Interviewer: The target is a PepSY domain-containing protein from Thalassospira: MLKILAAVVALSTYGFLPTLASAEEVSCNAPKDQWQKPEALQTMLEAKGWKVKRIKTEDGCYEVYALDDKGERVETFFDPASLEAVNKKDGD

The starting binder is a nanobody, numbered sequentially along its chain: QVQLVESGGGVVQPGRSLRLSCAASGSISSINVMGWYRQAPGKQRELVASITIGGGITNYADSVKGRFTISRDNSKNTMYLQMNSLKPEDTAVYYCYALALVSSSSYEIESEDYWGQGTQVTVSS

Computed backbone of the complex, before any changes:
């Protein structure tokens, strides 16, 4: 994933500007020879009730677009070797 | 390239049963998931049940667990939804759904969803 450089945009005529947040980078480091096929990730997620619409690569990770087991839209990154979800939550 | 045709909808009294069928045709070898969604008037479409083609793993909405059963007949490429103990809240248009692989490369997959026309289920006295 390309790092997102937030431009400073100071525009609110009402004196309330949202703080520009740094985009948190998501990246994975597994060498390509350890990557599992994207079909393996699809099968694993489908077993959990997900409907996988797209898997693409981004910054060394698999990025998955899907509907989850409740039918809700999700966009989640996975390590391509371990097939574990990559969490970019604060404090990681 | 996938066509889905539903049947089995109708008007029934509360407490009764219906069985919906969905026949799939066309490029069906690429289908990985089938399921049922429903949409009541004024509500968003919601998942009812789904089944994986390869492993037969089922998933159900909480509101239908214990009352509805999804199954399929591989020899006829037909999926079923058995709906028991129907309630007025089950009134909706029911849509057959399939998710099929469109393309795959070494590191990418793209799938496409397919929807049937819908069949009306009405539960009322």
């Amino acid at each position: 994933m390309l790092k997102i450089l937030a431009a400073v945009v100071a525009l609110s005529t009402y004196g309330f500007l949202p703080t520009l947040a740094s985009a948190e980078e998501v990246s994975c480091n597994a060498p390509k020879d350890q990557w599992q096929k994207p079909e393996a990730l699809q099968t694993m997620l489908e077993a959990k009730g997900w409907k996988v619409k797209r898997i693409k690569t981004e910054d060394g990770c698999y990025e998955v677009y899907a509907l989850d087991d409740k039918g809700e839209r999700v966009e989640t990154f996975f390590d391509p070797a371990s097939l574990e979800a990559v969490n970019k939550k604060d404090g990681d | 390239q996938v066509q889905l045709v539903e049947s089995g909808g109708g008007v029934v009294q509360p407490g009764r049963s219906l069985r919906l069928s969905c026949a799939a045709s066309g490029s069906i070898s690429s289908i990985n998931v089938m399921g049922w969604y429903r949409q009541a008037p004024g509500k968003q479409r919601e998942l009812v049940a789904s089944i994986t083609i390869g492993g037969g793993i089922t998933n159900y909405a909480d509101s239908v667990k214990g009352r509805f059963t999804i199954s399929r007949d591989n020899s006829k490429n037909t999926m079923y939804l058995q709906m028991n103990s129907l309630k007025p809240e089950d009134t909706a248009v029911y849509y057959c759904y399939a998710l099929a692989l469109v393309s795959s490369s070494s590191y990418e997959i793209e799938s496409e969803d397919y929807w049937g026309q819908g069949t009306q289920v009405t539960v009322s006295s």

How does it sit?

Designer: CDR3 runs along a target strand, with binder I109 and S111 pairing backbone to backbone with target I55 and K53. Binder Y107 rests against target K32, W35 and T57, while CDR1 and CDR2 meet the helix carrying target E46 and A47. Every structure and outcome here is computed, not measured.

Interviewer: Each round edits the best design so far and is compared with it. Does S106T+D113Y bind worse?

Designer: Yes, it is predicted to. In CDR3, D113 trades its salt bridge with target K53 for contacts with target K51 and L67, and position 106 stays marginal. Losing the charge pair may be the cost. The starting design stays.

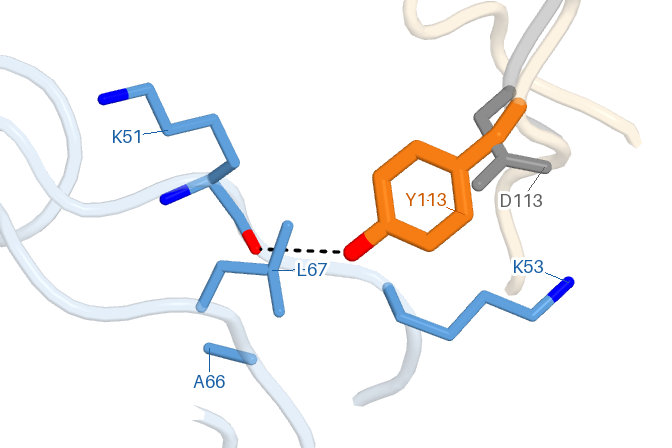
D113Y near target K51, K53 and L67, with the old side chain gray, the new one orange and target residues blue. These views use one predicted model apiece and draw its polar contacts as dashes; the description keeps to bonds found in a majority of the models.

Interviewer: Is N32S+G54R+V102T+S111L a weaker or stronger partner?

Designer: Stronger, by prediction, so all four edits carry forward. In CDR1, S32 hydrogen-bonds to target E46, which asparagine only grazed. L111 keeps the backbone pairing and adds nonpolar contact with target V52. Either could help, while binder R54 and T102 make little or no contact.

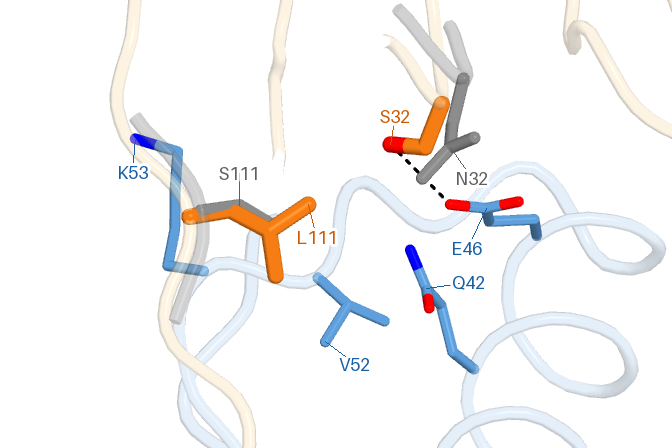
S111L and N32S with target Q42, E46, V52 and K53.

Interviewer: What's the likely effect of Y107M+L111E?

Designer: Likely a large loss in binding. Y107 lay against target K32 and W35, and L111 against target V52 and K53. The variant can't be placed reliably, so its contacts are unknown.

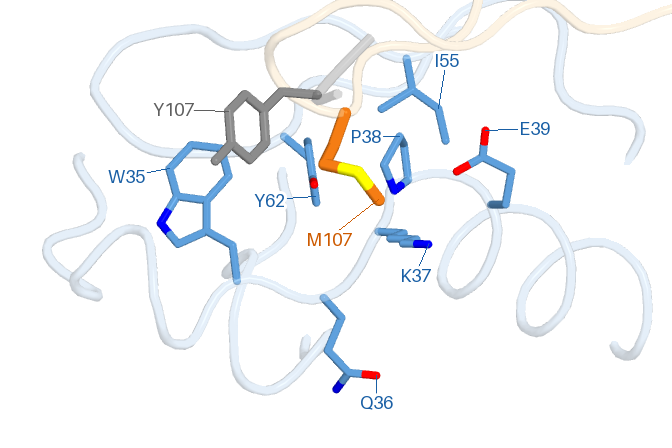
Y107M overlaid on the earlier pose, near target W35, P38 and Y62.

Interviewer: Which way does affinity move with I57S+Y107K+E110D+L111Y?

Designer: Sharply downward in the prediction, with no dependable pose. Binder I57 had covered target A47, and lysine at 107 could be repelled by target K32, but that is conjecture.

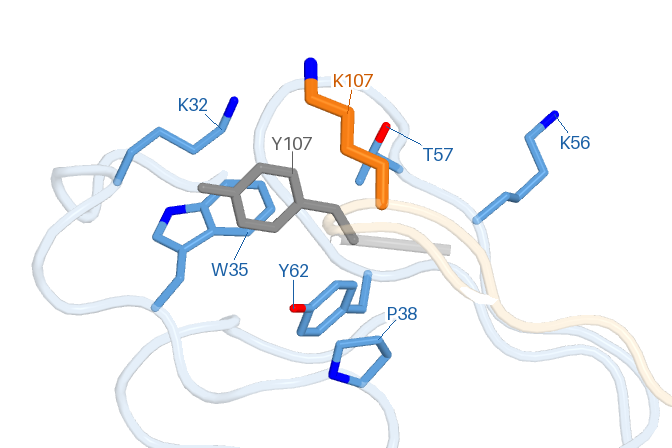
Y107K overlaid on the earlier pose, near target K32, W35 and Y62.

Interviewer: Is S32L+S50G worth it?

Designer: Probably not; binding is predicted to fall. Leucine touches target Q42 but cannot make serine's hydrogen bond to target E46, which may explain it. Binder position 50, in CDR2, also loses a faint contact with target K51.

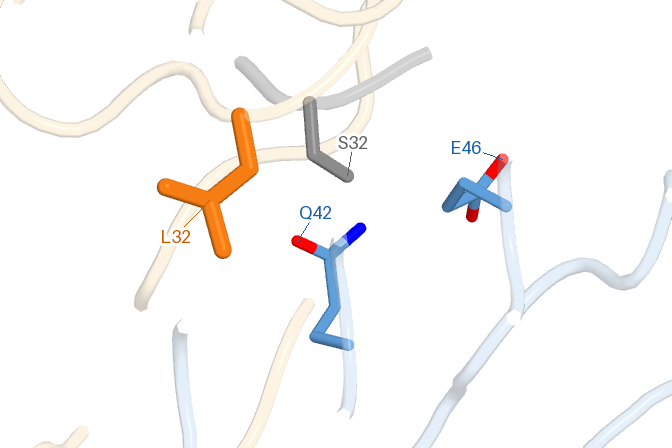
S32L with target Q42 and E46.

Interviewer: Does S104K+Y107K+E108Y+L111F bind worse?

Designer: Yes, far worse, the prediction says. These CDR3 edits replace side chains that met target E39, W35, T57 and K53, among others. The binder's placement becomes too uncertain to say which matters.

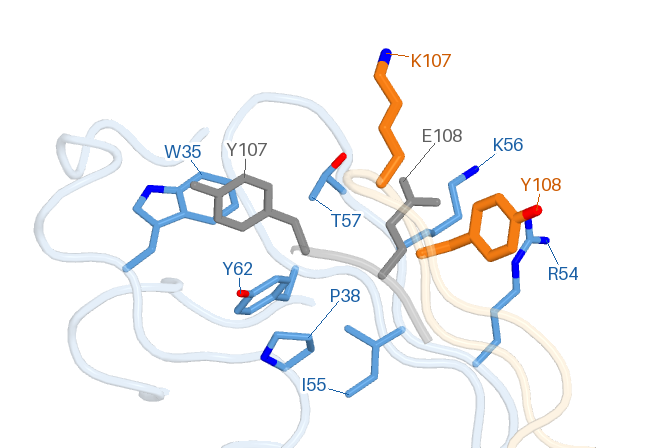
Y107K and E108Y overlaid on the earlier pose, near target W35, K56 and T57.

Interviewer: Is V33I+T52V weaker or stronger?

Designer: Stronger, as modelled, and it becomes the best design so far. I33 in CDR1 keeps contact with target E46 and also reaches target K51. Binder V52 in CDR2 meets target E46 as threonine did. Both are more hydrophobic, which may suit the carbon stems of those charged residues.

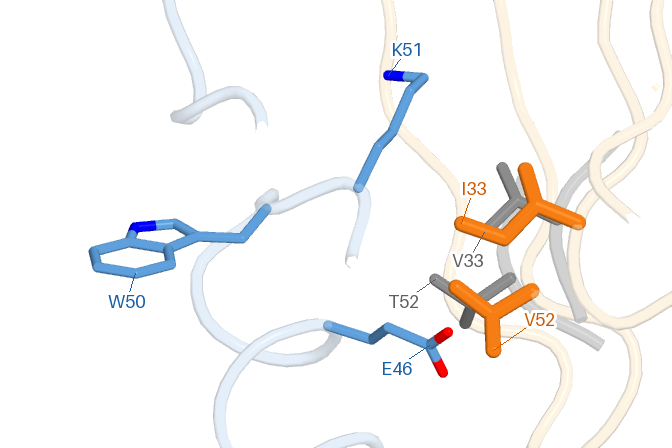
V33I and T52V with target E46, W50 and K51.

Interviewer: What's the likely effect of V52P+Y107L+E108I+L111K?

Designer: Likely a large loss, and no trustworthy pose emerges. Proline might distort CDR2 beside target E46, and lysine at 111 might be repelled by target K53, but neither idea can be checked.

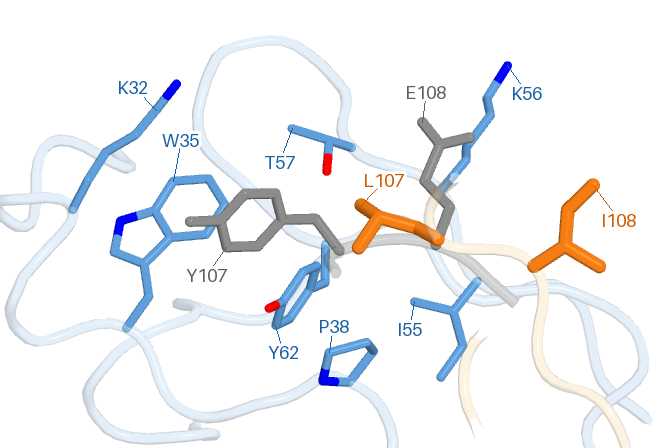
Y107L and E108I near target K32, W35, K56 and T57.

Interviewer: Where does affinity go with I33M+I57L+L99M+Y107G?

Designer: Steeply down, by prediction. Glycine gives up the tyrosine's contacts with target K32 and W35, and neighboring E108 loses its hydrogen bonds to target T57, so the loop may be loosening. M33 also lets go of target K51, and M99 of target K53.

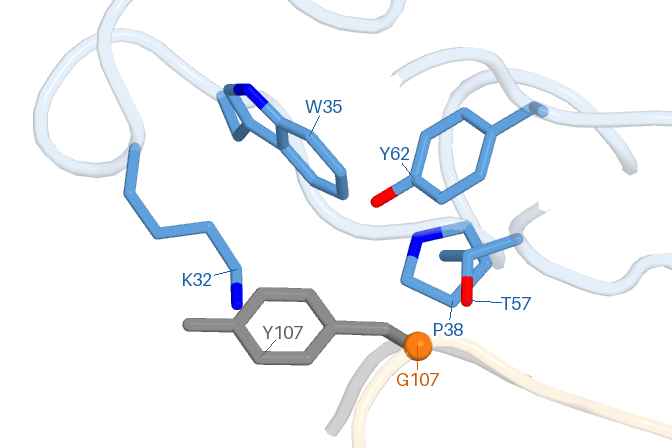
Y107G with target K32, W35 and T57.

Interviewer: Is S106W+Y107L worthwhile?

Designer: Probably not; a large drop is predicted. Tryptophan only skims the target, as serine did. Leucine keeps target W35 but misses target K32, and binder E108 loses a hydrogen bond to target T57. A small aliphatic group may fit this site poorly.

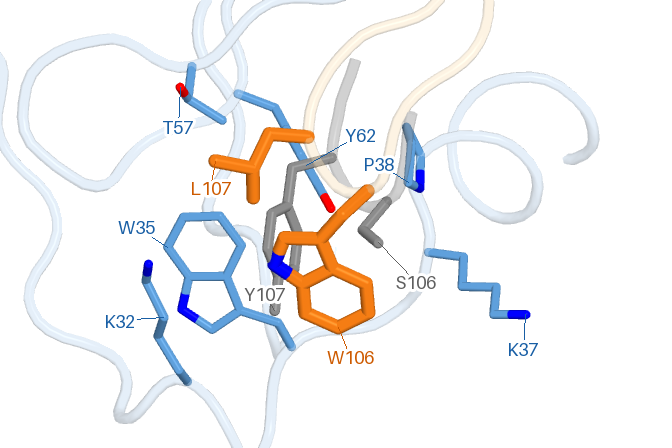
Y107L and S106W with target K32, W35 and P38.

Interviewer: Is S50W+Y97T+I109T+L111F a worse binder?

Designer: Yes, predicted to be much worse. T109 keeps the backbone pairing but loses isoleucine's packing against target P38, Q42 and I55, and binder Y107 leaves target K32 and W35. New contacts from binder W50 to target G49 and from F111 to target Q42 apparently don't compensate.

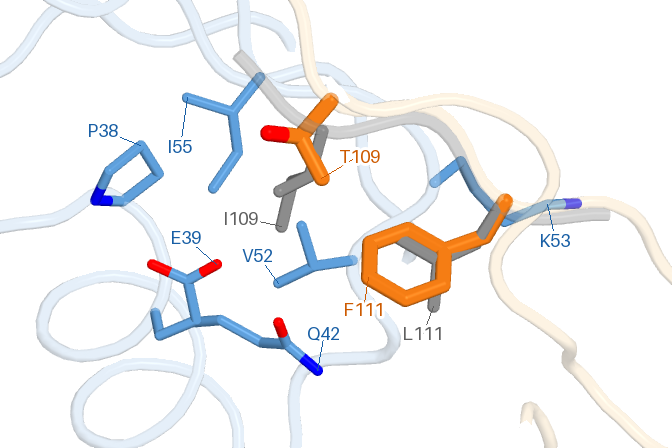
I109T and L111F with target P38, Q42, K53 and I55.

Interviewer: Weaker or stronger with S32N+V52L+Y107F?

Designer: Much weaker, in the prediction. All three keep their contacts, including F107 with target K32 and W35, though binder I57 slips off target A47. The contacts don't explain a loss this large.

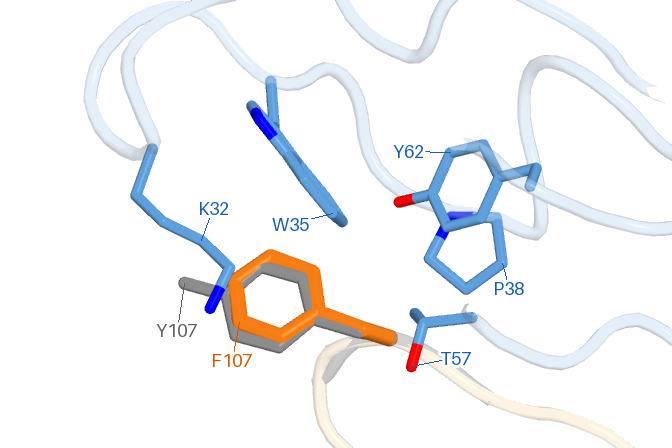
Y107F with target K32, W35 and Y62.

Interviewer: What should I expect from S32N+R54K+N59G+E108G?

Designer: A large predicted loss. Glycine at 108 gives up packing against target K56 and hydrogen bonds to target T57, and binder Y107 leaves target W35. Binder position 54 also loses the hydrogen bond to target T43 that arginine makes in the best design so far. Together these may outweigh N32's new bond to target E46.

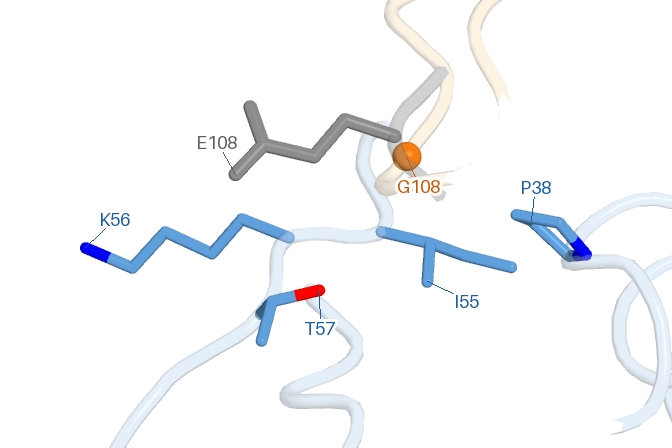
E108G with target I55, K56 and T57.

Interviewer: Which way does L99F+S106G+Y107L+L111G move affinity?

Designer: Far downward, as computed. L107 does reach target K32 and W35 here, but G111 loses the pairing and packing with target K53, and F99 loses target K51. Flexible glycine may hold the strand poorly.

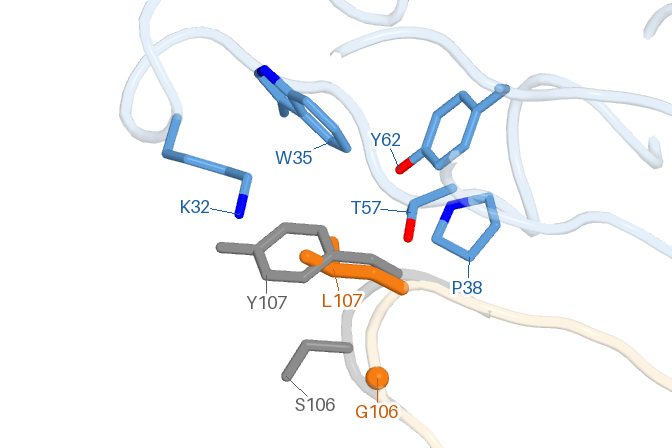
Y107L and S106G with target K32, W35 and P38.

Interviewer: Is Y97F+Y107G worth making?

Designer: Probably not; binding is predicted to fall heavily. F97, at the base of CDR3, sits more firmly against target K51. G107 bonds through its backbone to target T57 but abandons target K32 and W35, and binder E108 again loses its bonds to that threonine. The emptied site is the likelier cause.

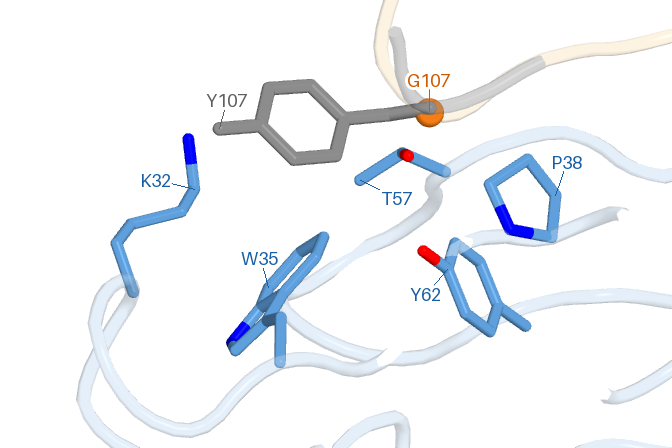
Y107G with target K32, W35 and T57.

Interviewer: Does Y97D+S106M+Y107D bind worse?

Designer: No, it is predicted to be about equivalent, so it isn't kept. D107 forms a salt bridge with target K32 and touches target W35 and T57. D97 forms another with target K51, while M106 stays peripheral. Pairing with these lysines may offset the missing rings.

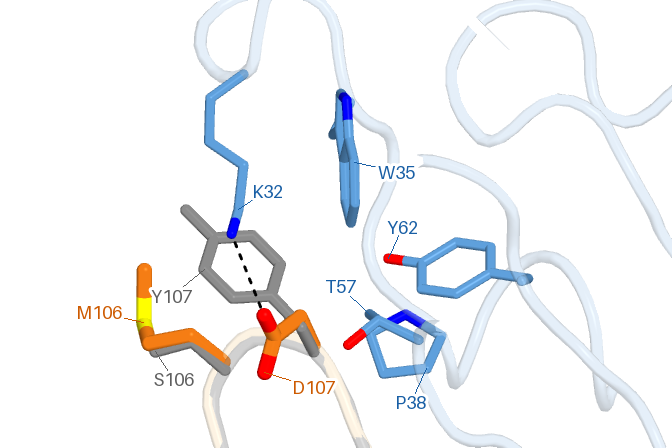
Y107D and S106M with target K32, W35 and T57.

Interviewer: Is R54W+N59H weaker or stronger?

Designer: Neither, by prediction, so the best design so far stands. In CDR2, tryptophan loses the hydrogen bond to target T43, while histidine gains contact with target G49. The two may cancel, or both may matter little.

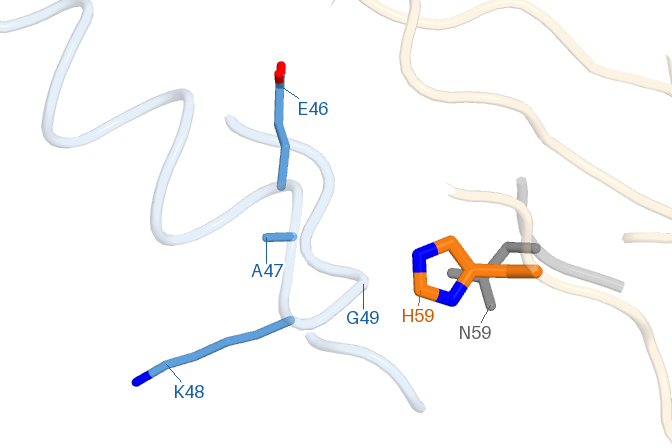
N59H with target A47, K48 and G49.

Interviewer: What's the likely effect of R54K+G55L+S106G?

Designer: Likely a gain in binding, and the edits are kept. Binder K54 preserves the hydrogen bond to target T43, and L55 covers target T43 and A47 where glycine made no lasting contact. G106 remains marginal, while its neighbor Y107 adds target Y62. The leucine's new hydrophobic contact is a plausible reason, though it isn't isolated.

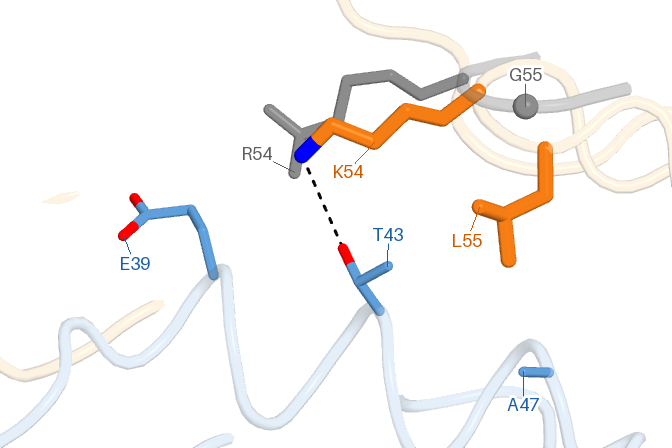
R54K and G55L with target E39, T43 and A47.

Interviewer: Which design comes out best overall?

Designer: That one, with a confidently modelled interface and far better predicted binding than the start. It carries N32S+V33I+T52V+G54K+G55L+V102T+S106G+S111L: QVQLVESGGGVVQPGRSLRLSCAASGSISSISIMGWYRQAPGKQRELVASIVIKLGITNYADSVKGRFTISRDNSKNTMYLQMNSLKPEDTAVYYCYALALTSSSGYEIELEDYWGQGTQVTVSS

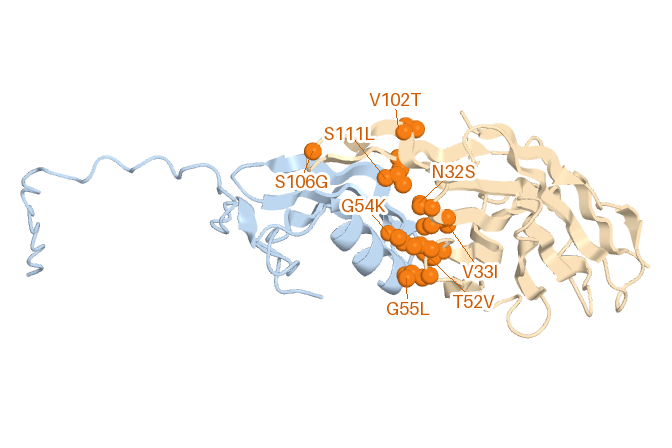
The final complex, with the target pale blue, the binder pale orange and side chains that differ from the start as orange spheres.

Interviewer: So what does this target want from a binder?

Designer: The predictions favor a CDR3 paired with the target strand at K53 and I55, through hydrophobic binder I109 and L111. Around them, they favor acidic side chains: binder E108 bonding to target T57, and E110 and D113 forming salt bridges with target R54 and K53. Tyrosine suits position 107, against target K32, W35 and Y62. Only the variant with aspartate there held level without it, and that had another new salt bridge.

Along the target helix from T43 to A47, they favor aliphatic side chains at binder 33, 52, 55 and 57, with hydrogen-bond donors at 32 and 54. They disfavor glycine at 107, 108 or 111, lysine at 107, threonine at 109 and losing the acid at 113. Since every edit came with others, these preferences remain inferences.